Side-chain swaps in a minibinder against an Oscillibacter flavodoxin family protein

The target was a flavodoxin family protein from Oscillibacter.

Target sequence: MGDYEIRQCQGCFACWFQPPGKCVHRDEMEFLLRAYLSADVMCFGSPVYSWNMTALLKNFVDRLVPLKSPRLVQEGGDFDMADAVRRPKRHVAVANCGFPGENNFSIIKAAFSCCEPCLEIYRNCGRLLKTREPSVRPAVERYLEAVRQAGFELASAGWVSGETRERLETPLMSTEEYVRFLGMG

Starting binder: MTEKEKKEIYQIMYIIILAFYLYLAMGGLDVKVVFFVGFDDNKIIEGDEELKEYLKEKLKELEQ

All structures and outcomes here are computed predictions, and none comes from an experiment.

We began with the binder mutant E8R/A19P/F20L, which was predicted to be deleterious. No reliable pose emerged. Originally, E8 hydrogen-bonded to target N96, A19 lay against target R148, G151 and F152, and F20 met target V41, L154 and A155. Proline in the first helix is a natural suspect, but the swaps were not separated.

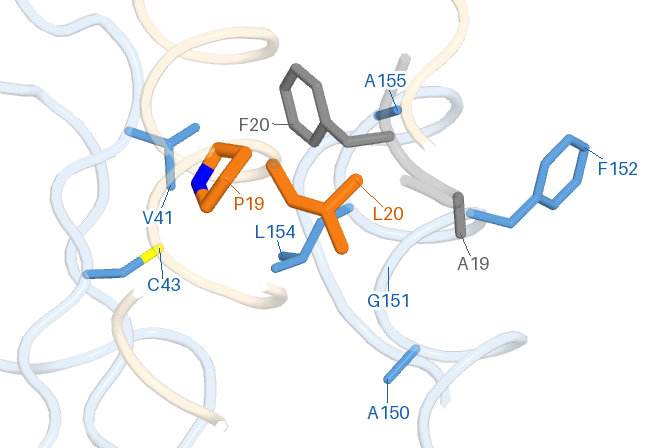
F20L and A19P laid onto the earlier pose near target V41, G151, F152 and L154, with old side chains gray, new ones orange and target residues blue. Each close-up shows one of several predicted models, with close polar atoms joined by dashes; the text counts only contacts that most of the models share.

K43G, in the binder's second strand, also underperformed the starting design in silico. The lysine had rested against target D3, and without it the complex could not be placed confidently. Glycine may have cost both a favorable charge and some strand rigidity.

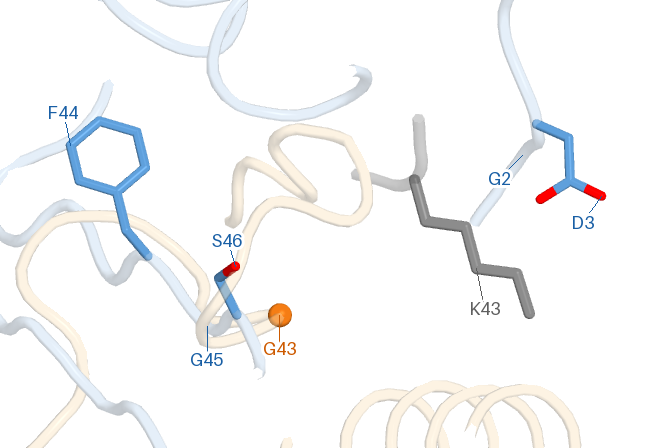
K43G laid onto the earlier pose, near target G2, D3 and F44.

For E5R/Y23K/V33G, the predicted effect was negative. Binder E5 had made a backbone hydrogen bond with target N96, Y23 had covered target F152, A155 and S156, and V33 had touched target V41. With the mutant's pose uncertain, we could not tell which change mattered.

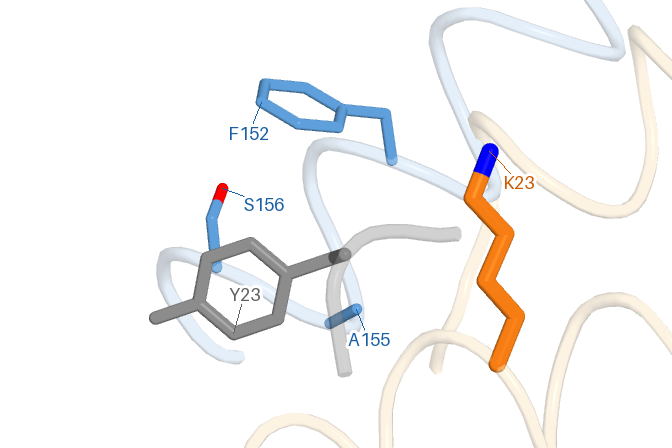
Y23K laid onto the earlier pose, beside target F152, A155 and S156.

K4D/K32N/G38L was expected to reduce affinity, and again gave no dependable pose. Binder K4 had only grazed target R127, but K32 had hydrogen-bonded to target S38, D40 and V41, and G38 to target G45 and T54. Those loop positions flank the binder's first strand, so its pairing with the target may have suffered.

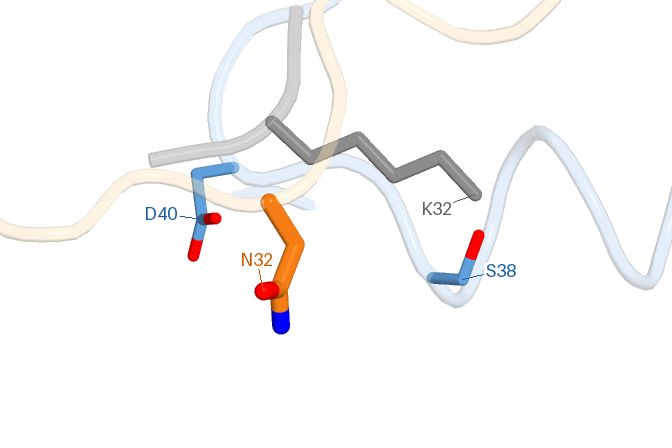
K32N with target S38 and D40.

F36W/G38Q/I44L was predicted to be harmful. Binder F36 had nestled among target L32, M42, F44 and F60, with I44 against target Y4, L32 and A35. Larger side chains at 36 and 38 might have crowded the site, though no trustworthy pose was available to check. The starting design remained the incumbent.

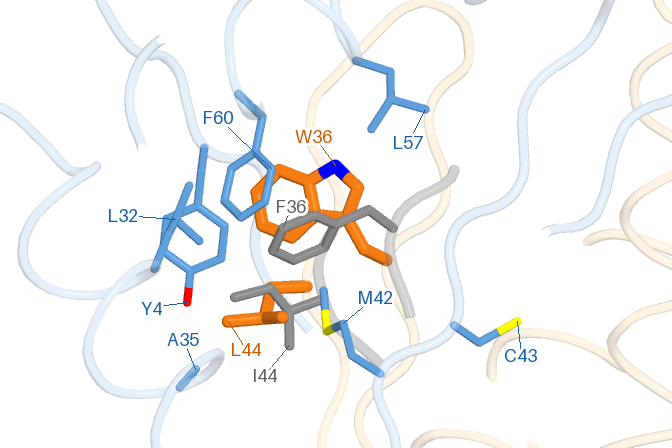
F36W and I44L among target Y4, L32, M42 and F60.

I9Q, in the first helix, outperformed it in silico and became the incumbent. Isoleucine had leaned on target G45, V94, A95 and N96; glutamine reached target P47 and made a backbone hydrogen bond with N96. The pose shifted: binder E5 and E8 lost their bonds to N96, while E8 gained a salt bridge to target R127 and Q11 a hydrogen bond to target K130. The benefit may have come from this whole rearrangement.

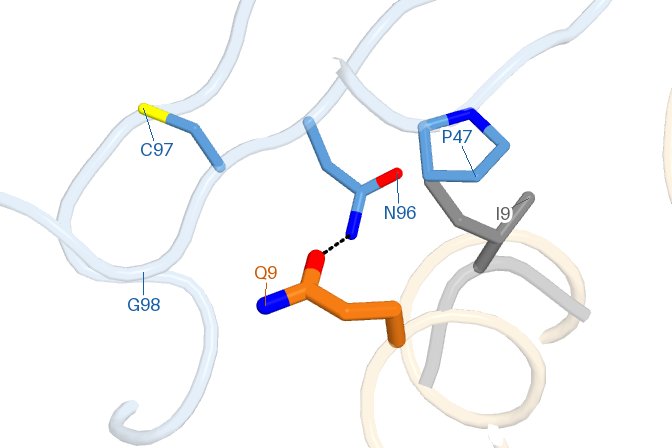
I9Q near target P47, N96 and C97, with the old binder laid onto the new pose.

The predicted effect of Y23F, farther along that helix, was negative. Both rings touched target R148 and F152, so local contacts did not explain it. Elsewhere, binder Q9 lost its bond to target N96, and I12 slipped off target L129.

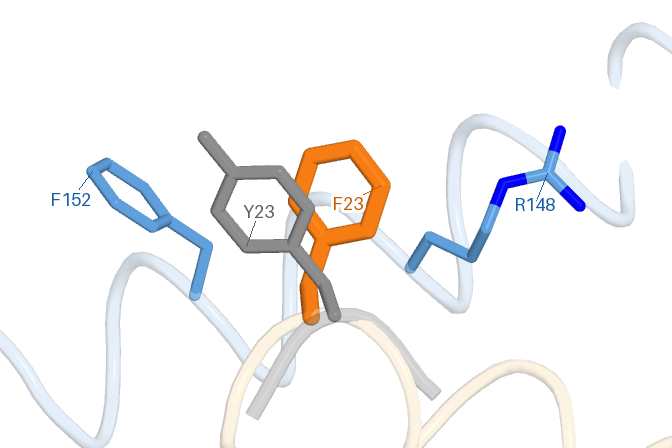
Y23F beside target R148 and F152.

Y23G was predicted to be beneficial and was carried forward. The ring's contacts disappeared, as did one between binder L29 and target A155, but glycine formed a backbone hydrogen bond with target F152. Removing the side chain plausibly let the helices approach more closely.

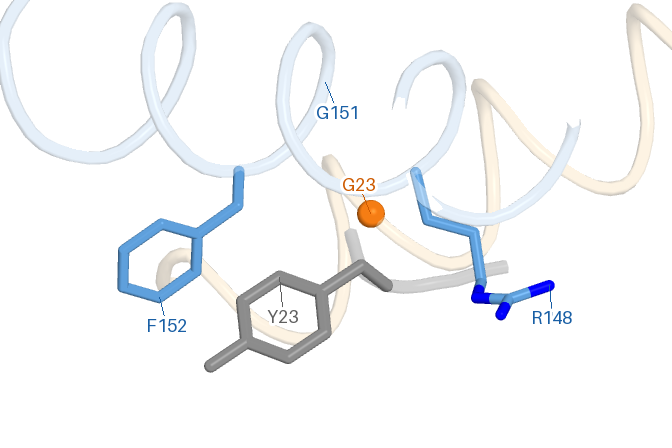
Y23G beside target R148, G151 and F152.

I12E was predicted to be neutral and was not kept. Within the binder helix, glutamate retained isoleucine's contacts with target G126 and K130 but lost N96 and L129, while binder I15 picked up K130. An acid near that lysine may have offset the lost hydrophobic packing.

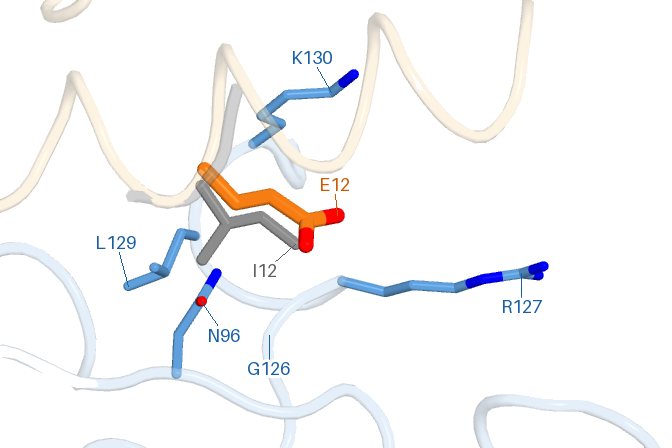
I12E among target N96, G126, L129 and K130.

N42L, in the loop before the second strand, performed about like the incumbent in silico and was set aside. Asparagine had hydrogen-bonded to the backbone of target Y4 and touched Y4 and L32. Leucine met target F60 instead, apparently an even trade.

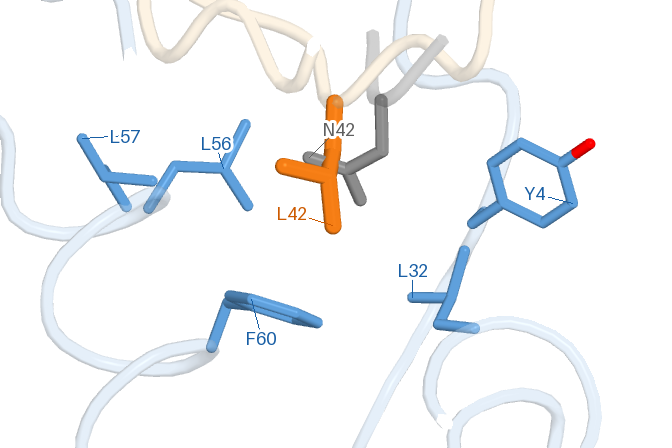
N42L with target Y4, L32 and F60.

L24V was predicted to be harmless, but the incumbent stayed. The shorter helix side chain still reached target G151 and A155 while giving up L154, suggesting that this contact was dispensable.

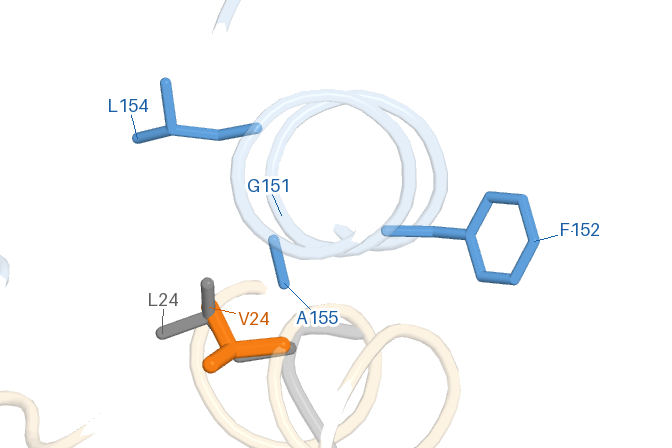
L24V near target G151, L154 and A155.

G27Q/K32Q/V33Y was expected to reduce affinity. Binder Q27 reached target F152, but Q32 kept only a backbone bond to target D40, and Y33 lost valine's snug contact with target V41. Binder V34 also lost its backbone pairing with V41. The strand edge seemed to have loosened, though no swap could be singled out.

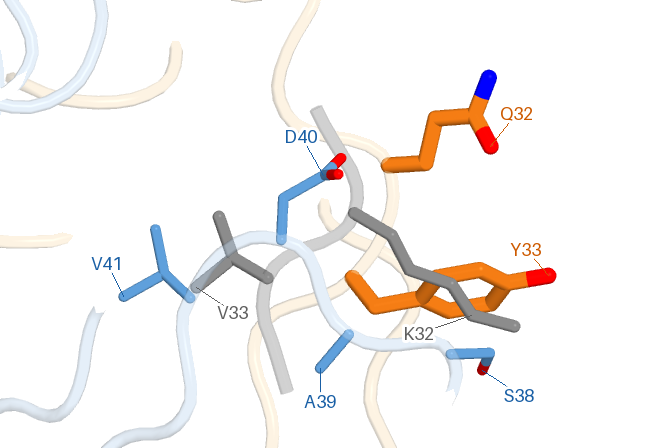
K32Q and V33Y along target S38, A39, D40 and V41.

I12L/A19I/L24W, all in the first helix, underperformed in silico. Binder L12 no longer touched target N96, I19 added target L144 and R148, and W24 added target V41, while I15 lost L144. Extra contacts did not bring a better prediction, perhaps because the bulk strained the fit between helices.

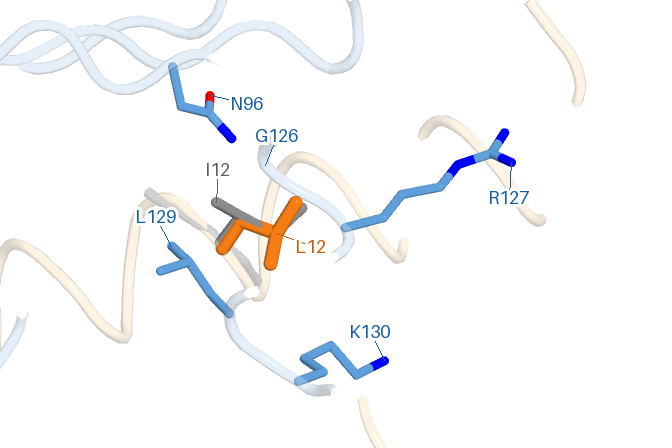
I12L among target N96, G126, L129 and K130.

G27A/V37L/D41Q was expected to enhance affinity greatly, and became the incumbent. Near the binder helix's end, alanine settled against target F152, A155 and S156, which glycine had scarcely reached, and M26 gained F152. Strand residue L37, like valine, only brushed target G45. Loop residue Q41 still touched target D3, without aspartate's like charge. Better packing and relief of repulsion were both plausible causes, but neither was isolated.

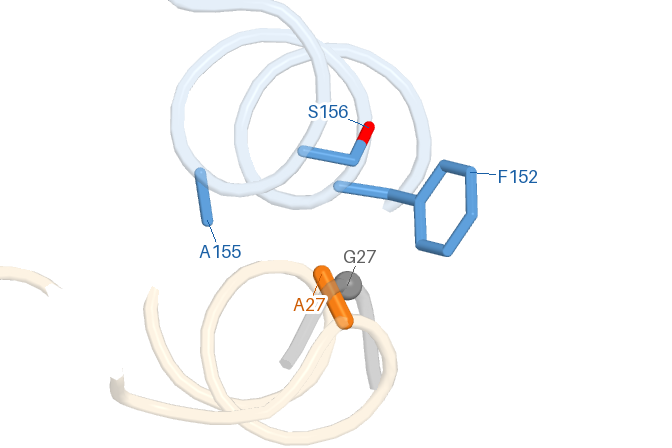
G27A against target F152, A155 and S156.

For V31I, the predicted effect was negligible, and valine was retained. This binder loop position kept target D40 and added A155, an extra contact that seemed to matter little.

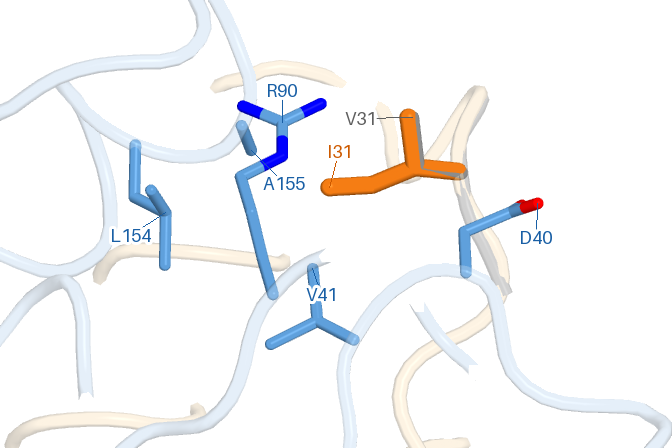
V31I near target D40 and A155.

M13L/L22Y/N42P was predicted to be helpful and took over as incumbent. In the binder helix, L13 kept target G45, S46 and V94 but released P47, A95 and N96, while Y22 lay against target R148, which leucine had hardly reached. Loop residue P42 lost the hydrogen bond to target Y4 but stayed against it and added L56. Binder Q9 regained its backbone bond to N96, and Y10 met P47, although G38 lost its bonds to target G45 and T54. The credit belonged to the set.

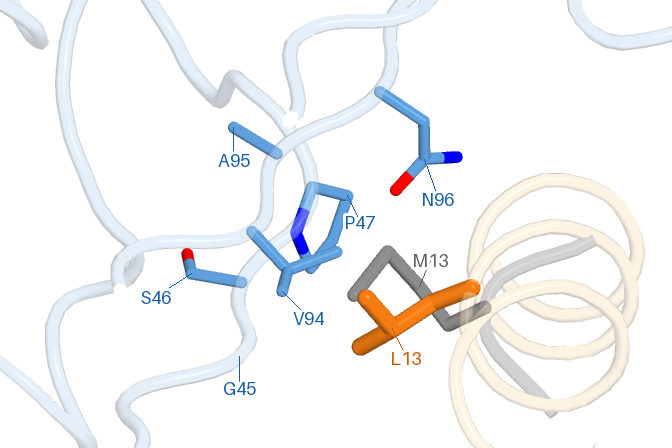
M13L near target G45, S46, P47 and V94.

F35L, in the first strand, was predicted to be strongly deleterious. Both side chains touched target C43, so the local contact did not explain the size of the drop. Binder E8 lost its salt bridge to target K130, I16 lost target V147, and F20 traded target A150 for L154. The ring may have helped hold the binder's helix in position.

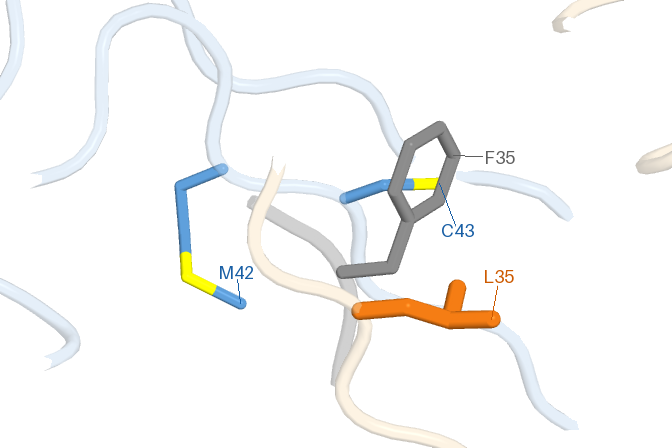
F35L beside target M42 and C43.

Q11E underperformed the incumbent by a wide margin in silico. This helix position exchanged its hydrogen bond and packing with target K130 for a salt bridge. Meanwhile binder E8 lost its own bridge to K130, I16 lost target V147, and M26 lost target F152. The two glutamates may have competed for one lysine, although F35L had broken the E8 bridge too.

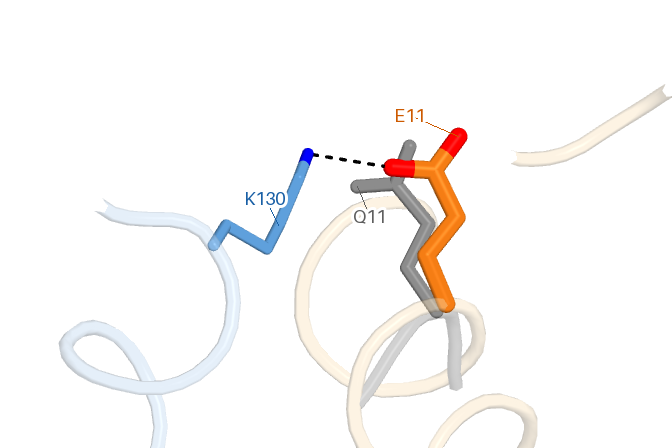
Q11E with target K130.

The best design overall therefore carried I9Q/M13L/L22Y/Y23G/G27A/V37L/D41Q/N42P. It far outperformed the starting binder in silico, with a confidently modelled interface.

Final binder: MTEKEKKEQYQILYIIILAFYYGLAMAGLDVKVVFFLGFDQPKIIEGDEELKEYLKEKLKELEQ

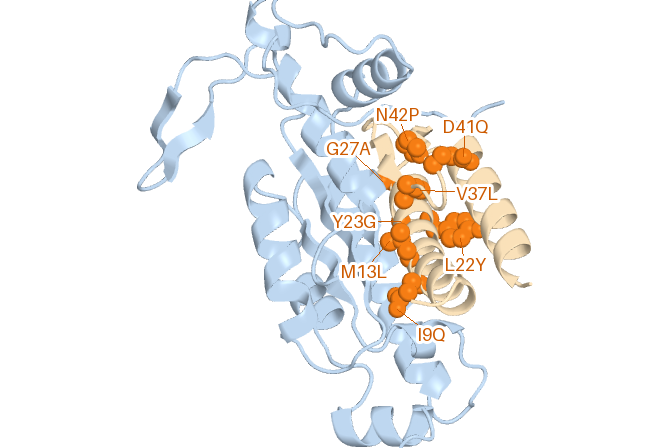
The final complex, with the target pale blue, the binder pale orange and side chains that differ from the start as orange spheres.

So what did this target want? The predictions favored a binder strand paired along its backbone with target V41, C43 and G45, with K32 and V33 intact at the entry, phenylalanine at 35, and F36 against target F44, L56, L57 and F60. Alongside it, they favored a helix presenting hydrophobic L13, I16 and F20 to the surface around target V94, V147 and G151. Early in that helix, they favored polar residues: glutamine at 9 by target N96, E8 by target R127 and K130, and neutral Q11. Near target F152 they favored small residues, glycine at 23 and, as part of a combined swap, alanine at 27. Uncharged Q41 beside target D3 also arrived in a favorable combination.

Binder positions 12, 24, 31 and 42 tolerated the single swaps tried. The predictions argued against leucine at 35, glutamate at 11, phenylalanine at 23 and glycine at 43, and, less specifically, against combinations that put proline in the helix, added bulk along its contact face or disturbed the ends of the pairing strand.